Editing a nanobody against a plant UBX domain-containing protein

The starting design is a nanobody that sits with its framework against a helix of the target, a UBX domain-containing protein from flowering plants (Mesangiospermae), and extends CDR3 to a neighbouring strand.

Target: MQKASVLIRFPTGERKERRFNSSTTITSLYDYVDSLDCLKAEKYSLVSNFPRVTYGPEKHSQTLEEAGLHPQASLFIEIEQ

Starting nanobody: QVQLVESGGGLVQAGGSLRLSCGASGTTFSLSEMGWYRQASGKQRELVASISSLGRTAYADSVKGRFTISRDNAKNTVYLQMNSLKPEDTAVYYCKALTFTLRGAERYWGQGTQVTVSS

Computed backbone of the complex, before any changes:
């Protein structure tokens, strides 16, 4: 069973890190963020840098492994208007 | 616009069962990822169960084998069947809809329904 360590950076500067099974999906990352009750905005995306990748509609059902987010990933939250 | 209305909460003795319903209004239900969250007093909100638009389910370890999430797209409704309830399940339960658009993940919350499990 492969694990992925995912660091998520919030707009407040706060950082949260959690391990997930690499077989879980990008949607699971959004579910995790939503459990933290740290965002007031109704719309946001998870984004990586270098290269910039937005994990949105076309990617939400991919596994972390398929998305290249294992064994470690660093994402940030981009608030949408 | 998606609106979510929860029902089915209440007071129940340990070992009992409750069924929560979350009715959704809006055109995106069949494409939405649905979930149930709970928050006990003084604790962080946690994901309890989720169900994808294609019916794939996931559960928190603390509820596996006791809770079942399901959806009925014809009725725009998601359910949480809660069996073998324990006092530790006492919390406000929230329904969430998550829809992915070109502009990001849109999320909508219900107002919550209280579940209280007495010993």
């Amino acid at each position: 069973m492969q694990k992925a360590s995912v660091l998520i950076r919030f707009p407040t500067g706060e950082r949260k890190e959690r391990r997930f099974n690499s077989s879980t999906t990008i949607t699971s990352l959004y579910d995790y963020v939503d459990s933290l009750d740290c965002l007031k905005a109704e719309k946001y995306s998870l984004v990586s840098n270098f290269p910039r990748v937005t994990y949105g509609p076309e990617k939400h059902s991919q596994t972390l492994e398929e998305a290249g987010l294992h064994p470690q990933a660093s994402l940030f939250i981009e608030i949408e208007q | 616009q998606v609106q979510l209305v929860e029902s089915g909460g209440g007071l129940v003795q340990a070992g009992g069962s409750l069924r929560l319903s979350c009715g959704a209004s809006g055109t995106t239900f069949s494409l939405s990822e649905m979930g149930w969250y709970r928050q006990a007093s003084g604790k962080q909100r946690e994901l309890v169960a989720s169900i994808s638009s294609l019916g794939r389910t996931a559960y928190a370890d603390s509820v596996k084998g006791r809770f079942t999430i399901s959806r009925d797209n014809a009725k725009n409704t998601v359910y949480l069947q809660m069996n073998s309830l324990k006092p530790e399940d006492t919390a406000v339960y929230y329904c969430k809809a998550l829809t992915f658009t070109l502009r990001g993940a849109e999320r909508y919350w219900g107002q919550g329904t209280q579940v209280t499990v007495s010993s």

All structures and binding outcomes here are computational estimates, and none has been measured. Numbering runs sequentially along each chain rather than following an antibody scheme.

The target helix presents Asp31 and Asp34, which form salt bridges with binder Lys96, while framework Tyr37 and Arg45 hydrogen-bond to the helix backbone. In CDR3, Phe100 lies against target Tyr30, and Ala105 and Arg107 pair their backbones with target Tyr44 and Glu42, respectively. Every edit is made to the binder, starting from the incumbent, the best design so far.

Trial 1. The edits are Phe100 to Tyr and Arg103 to Leu, both in CDR3. Phe100 nestles among target Thr27, Tyr30, Gly56, Pro57 and His60, whereas Arg103 only grazes Ser45, Glu80 and Gln81. The pair is predicted to be deleterious. The variant cannot be placed reliably, and neither edit can be singled out.

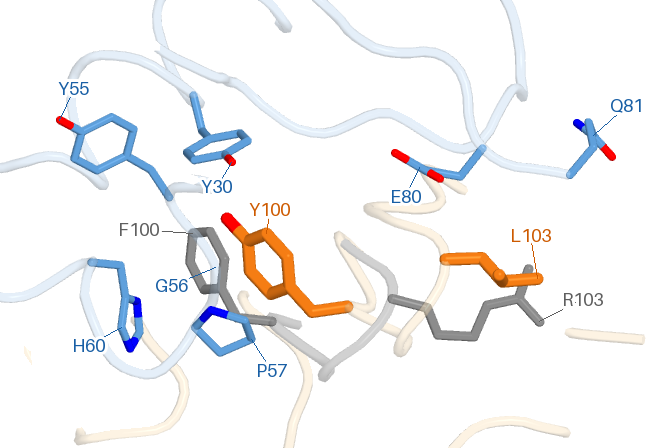
Phe100 to Tyr and Arg103 to Leu, with old side chains gray, new ones orange and target residues, including Tyr30, His60 and Glu80, blue. Each close-up shows one of several predicted models, with close polar atoms joined by dashes; only those that persist from model to model count as bonds in the text.

Trial 2. Ser50 to Phe enlarges a CDR2 residue that just reaches target Asp31. Predicted affinity is lower. The binding geometry is uncertain, but a bulky ring may crowd the helix and shield the aspartate from water.

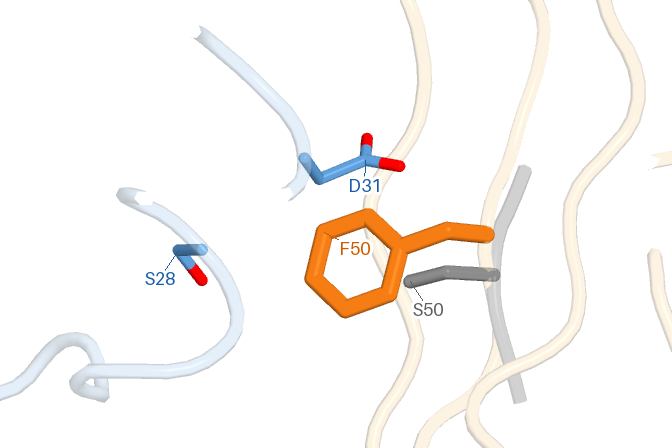
Ser50 to Phe beside target Ser28 and Asp31.

Trial 3. Phe100 to Ile replaces the ring beside target Tyr30, and Glu106 to Asp shortens the CDR3 acid that pairs with target Lys43. The variant is inferior by the score. Without a dependable model of the complex, lost ring packing and an overstretched salt bridge both remain possible causes.

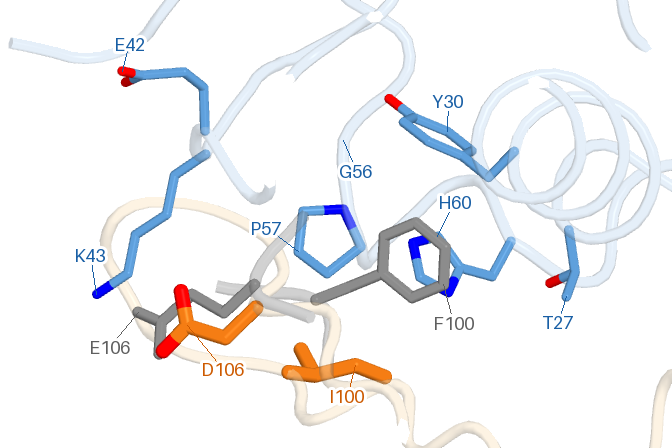
Phe100 to Ile and Glu106 to Asp, with target Tyr30, Lys43 and His60.

Trial 4. Phe100 to Leu alone alters the contact with target Tyr30, Pro57 and His60. This is predicted to be deleterious. No trustworthy placement emerges, though the result suggests that hydrophobicity without the ring's size and shape is insufficient.

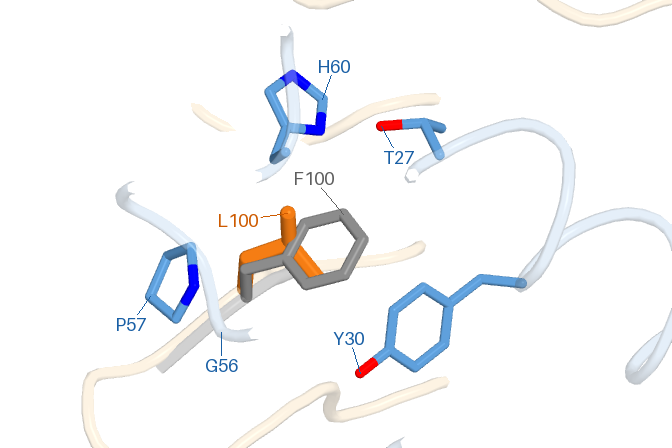
Phe100 to Leu among target Thr27, Tyr30, Pro57 and His60.

Trial 5. Arg107 to Lys changes a residue that forms a salt bridge with target Asp34, rests against Leu39 and Tyr44, and hydrogen-bonds to the backbones of Leu39 and Ala41. Predicted affinity falls, and the new contacts are uncertain. Lysine keeps the charge but probably cannot span these partners as the flat guanidinium group does.

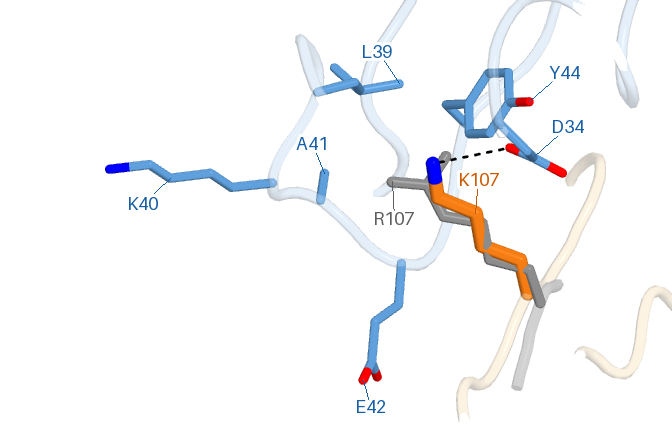
Arg107 to Lys near target Asp34, Leu39 and Ala41.

Trial 6. Arg107 to Ile puts a branched hydrocarbon at the same site by target Asp34 and Leu39. It scores as inferior to the incumbent. Its placement is unresolved, but losing both the charge and the side-chain hydrogen bonds is a likely cause.

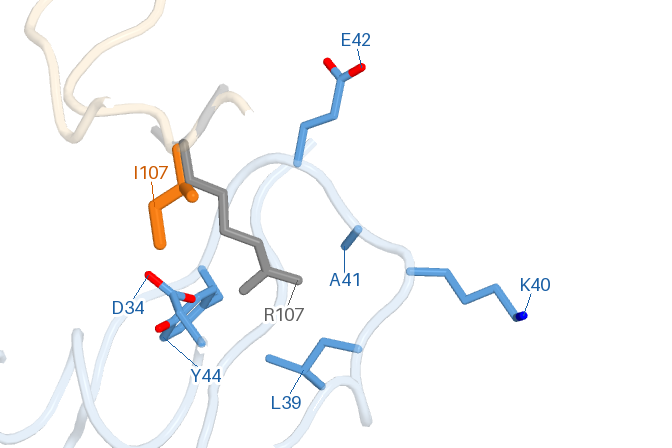
Arg107 to Ile, overlaid on the earlier design's pose, with target Asp34, Leu39 and Tyr44.

Trial 7. Leu54 to Gly in CDR2 accompanies Gly104 to Phe in CDR3. Leu54 has no consistent target contact, and Gly104 only brushes target Tyr44, Ser45 and Glu80. The combination is predicted to be beneficial, and both edits enter the incumbent. Phe104 lies across target Lys43, Tyr44, Ile79 and Glu80, while Gly54 still has no stable partner. Covering these strands plausibly explains the gain, although neither edit is tested alone.

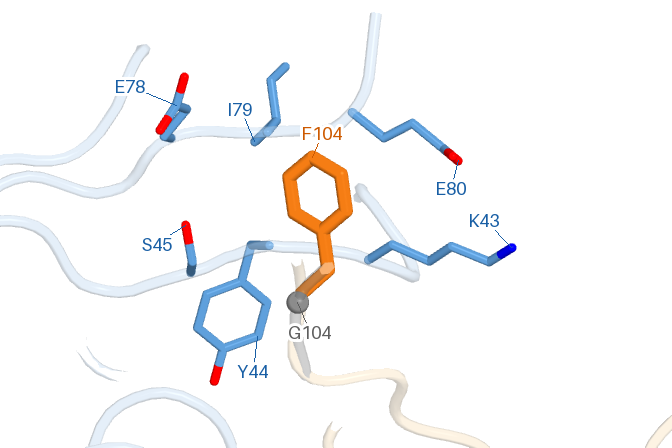
Gly104 to Phe with target Lys43, Tyr44, Ile79 and Glu80.

Trial 8. Leu98 to Trp changes a CDR3 residue touching target Tyr30, and Phe104 to Met replaces the ring over target Lys43 and Ile79. Predicted affinity is much lower, with no reliable arrangement of the chains. Tryptophan may be too large, methionine may cover the strands poorly, or both.

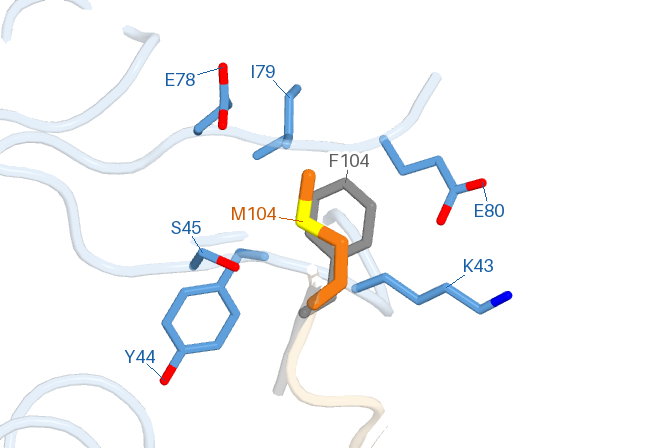
Phe104 to Met near target Lys43, Tyr44 and Ile79.

Trial 9. Lys96 to Arg exchanges the cation that bridges target Asp31 and Asp34. The variant is far superior by the score and becomes the incumbent. Arg96 keeps those salt bridges, and binder Arg45 gains a hydrogen bond to the backbone of target Leu36. Guanidinium may fit the paired acids better, though such similar contacts hardly explain the size of the gain.

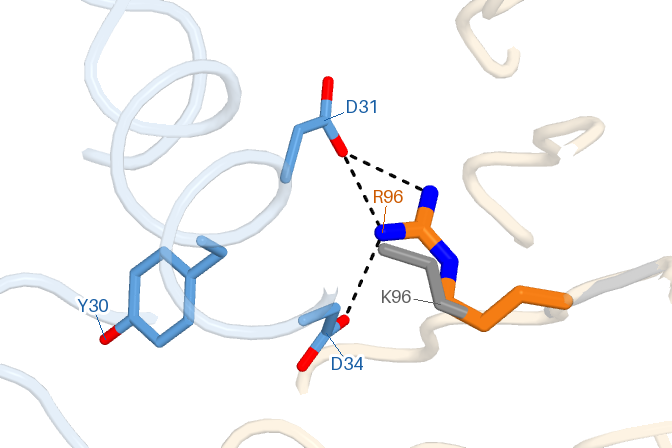
Lys96 to Arg with target Tyr30, Asp31 and Asp34.

Trial 10. Phe100 to Tyr, now alone, adds a hydroxyl to the ring contacting target Tyr30, Gly56, Pro57 and His60. It is predicted to be strongly deleterious. Tyr100 hydrogen-bonds to target Thr27 but loses Gly56, while binder Arg107 gains packing against target Asp34. The new bond perhaps fails to repay the cost of desolvating the hydroxyl or shifting the ring.

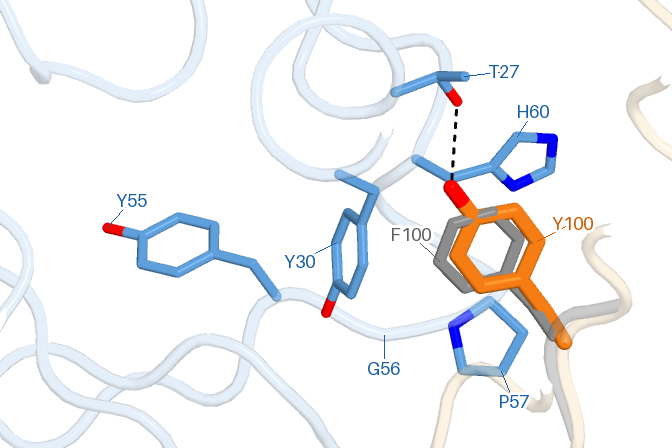
Phe100 to Tyr among target Thr27, Tyr30, Gly56 and His60.

Trial 11. Arg107 to Lys returns in the current incumbent, where the arginine still links target Asp34 to the backbones of Leu39 and Ala41. Predicted affinity drops sharply. The complex cannot be modelled with confidence, but charge alone again seems inadequate.

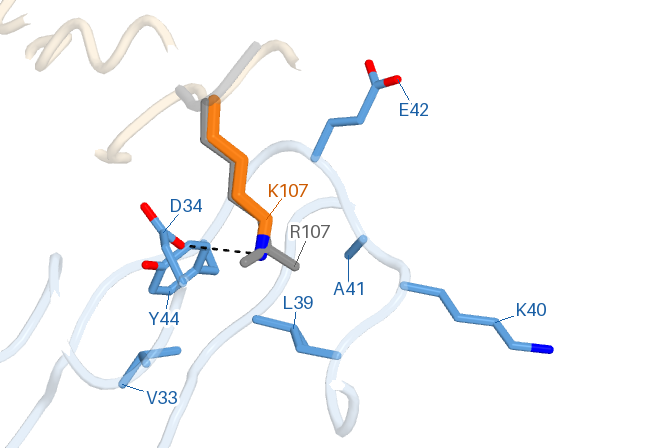
Arg107 to Lys beside target Asp34, Leu39, Ala41 and Glu42.

Trial 12. Phe104 to Tyr comes with Ala105 to Asp. Phe104 covers the target strands around Lys43 and Ile79, while Ala105 touches target Tyr30 and pairs with the Tyr44 backbone. By the score, the result is far inferior, and its geometry is uncertain. Burying a carboxylate against Tyr30 could be costly, but the added hydroxyl may also contribute.

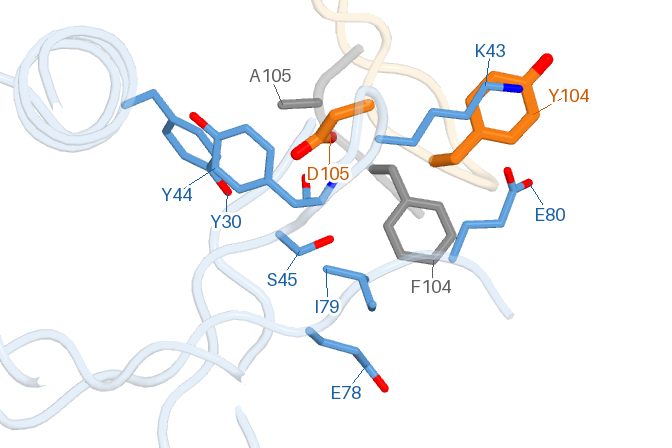
Phe104 to Tyr and Ala105 to Asp, overlaid on the earlier design's pose, with target Tyr30, Tyr44 and Glu80.

Trial 13. Phe100 to Leu again replaces the ring between target Tyr30 and the Gly56 to His60 loop. Predicted affinity is markedly lower. Leu100 retains only His60. Elsewhere, binder Glu33 leaves target Thr27 and approaches the like-charged Asp31, Arg45 loses its bond to target Leu36, and Phe104 loses target Ile79. The ring therefore seems to help seat the whole interface.

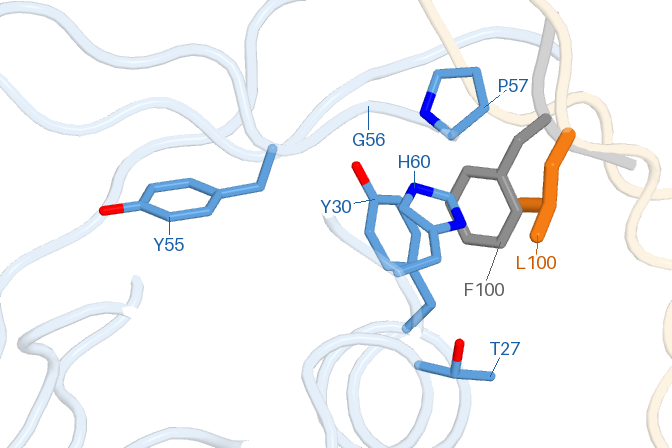
Phe100 to Leu with target Tyr30, Gly56, Pro57 and His60.

Trial 14. Glu33 to Asn shortens and neutralises a CDR1 residue resting against target Thr27. The edit is predicted to be beneficial and is carried forward. Asn33 only skims target Thr27 and His60, but binder Ser50 gains a hydrogen bond to target Asp31. Removing a negative charge near the acidic helix probably eases repulsion.

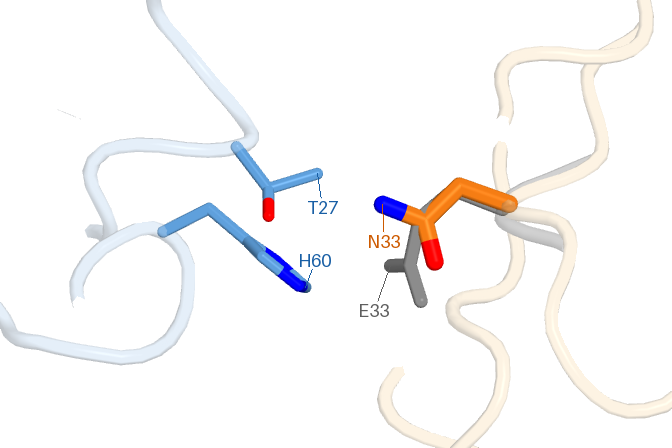
Glu33 to Asn near target Thr27 and His60.

Trial 15. Leu98 to Ser and Ala105 to Ser put hydroxyls where nonpolar side chains meet target Tyr30. Predicted affinity is lower. Ser98 leaves Tyr30 and scarcely reaches target Asp34, while Ser105 keeps alanine's contacts and adds packing against target Tyr44. Binder Arg45, Phe100 and Arg107 also shed some contact. Lost leucine packing is a plausible cause, though it is not isolated.

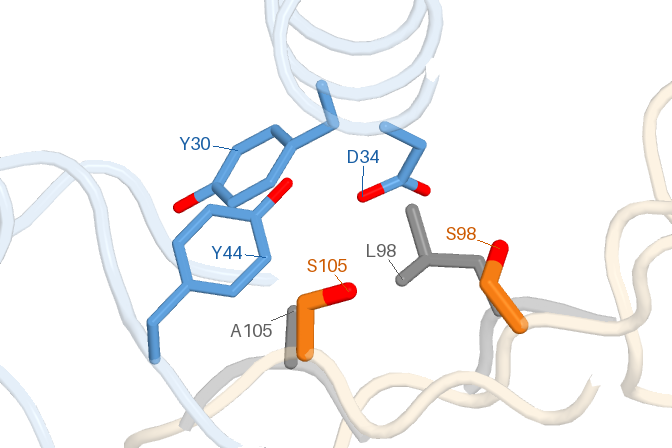
Leu98 to Ser and Ala105 to Ser, with target Tyr30, Asp34 and Tyr44.

Trial 16. Ala105 to Trp enlarges the residue by target Tyr30 and Tyr44, and Glu106 to Asp shortens the salt-bridge partner of target Lys43. Together they are predicted to be about neutral, so the incumbent stays. Trp105 keeps the backbone pairing, hydrogen-bonds to target Tyr30 and the Tyr55 backbone, and reaches Ser45, Gly56, Pro57 and His60. However, binder Phe100 loses Tyr30 and His60, and Asp106 touches Lys43 without a salt bridge. Gains and losses may cancel, with tryptophan competing for the surface Phe100 uses.

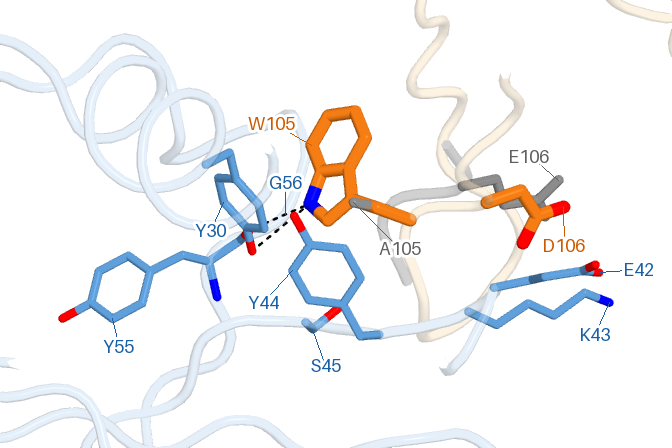
Ala105 to Trp and Glu106 to Asp, with target Tyr30, Lys43, Tyr44 and Tyr55.

The best design overall comes from trial 14 and carries Glu33 to Asn, Leu54 to Gly, Lys96 to Arg and Gly104 to Phe. Its interface is confidently modelled, and its predicted affinity is far higher than the starting design's.

Final nanobody: QVQLVESGGGLVQAGGSLRLSCGASGTTFSLSNMGWYRQASGKQRELVASISSGGRTAYADSVKGRFTISRDNAKNTVYLQMNSLKPEDTAVYYCRALTFTLRFAERYWGQGTQVTVSS

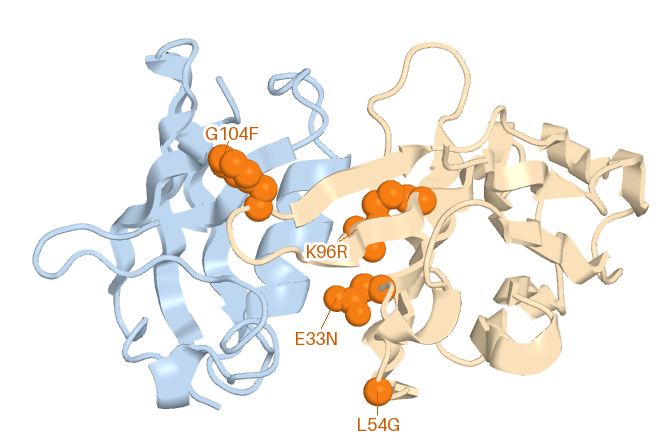
The final complex, with the target pale blue, the binder pale orange and side chains that differ from the start as orange spheres.

Against this target, the predictions favor arginines facing the acidic helix: binder Arg96 across target Asp31 and Asp34, and Arg107 linking Asp34 to the following loop's backbone. Lysine is inferior at both positions. Nearby, they favor neutral Asn33 over glutamate and small, polar Ser50 over phenylalanine. Framework Tyr37 and Arg45 supply hydrogen bonds to the target backbone, though neither is varied.

For packing, the predictions favor phenylalanine at binder position 100, against target Tyr30, Pro57 and His60, where both tyrosine and leucine are best avoided. Evidence from paired edits is less certain but supports Phe104 over the strands, Leu98 against Tyr30 and Glu106 reaching Lys43. Binder position 105 pairs with the target Tyr44 backbone and accommodates alanine or, alongside Asp106, tryptophan, whereas the variants carrying aspartate or serine there fare worse. Extra contacts bring no assured predicted gain when existing ones are lost in exchange.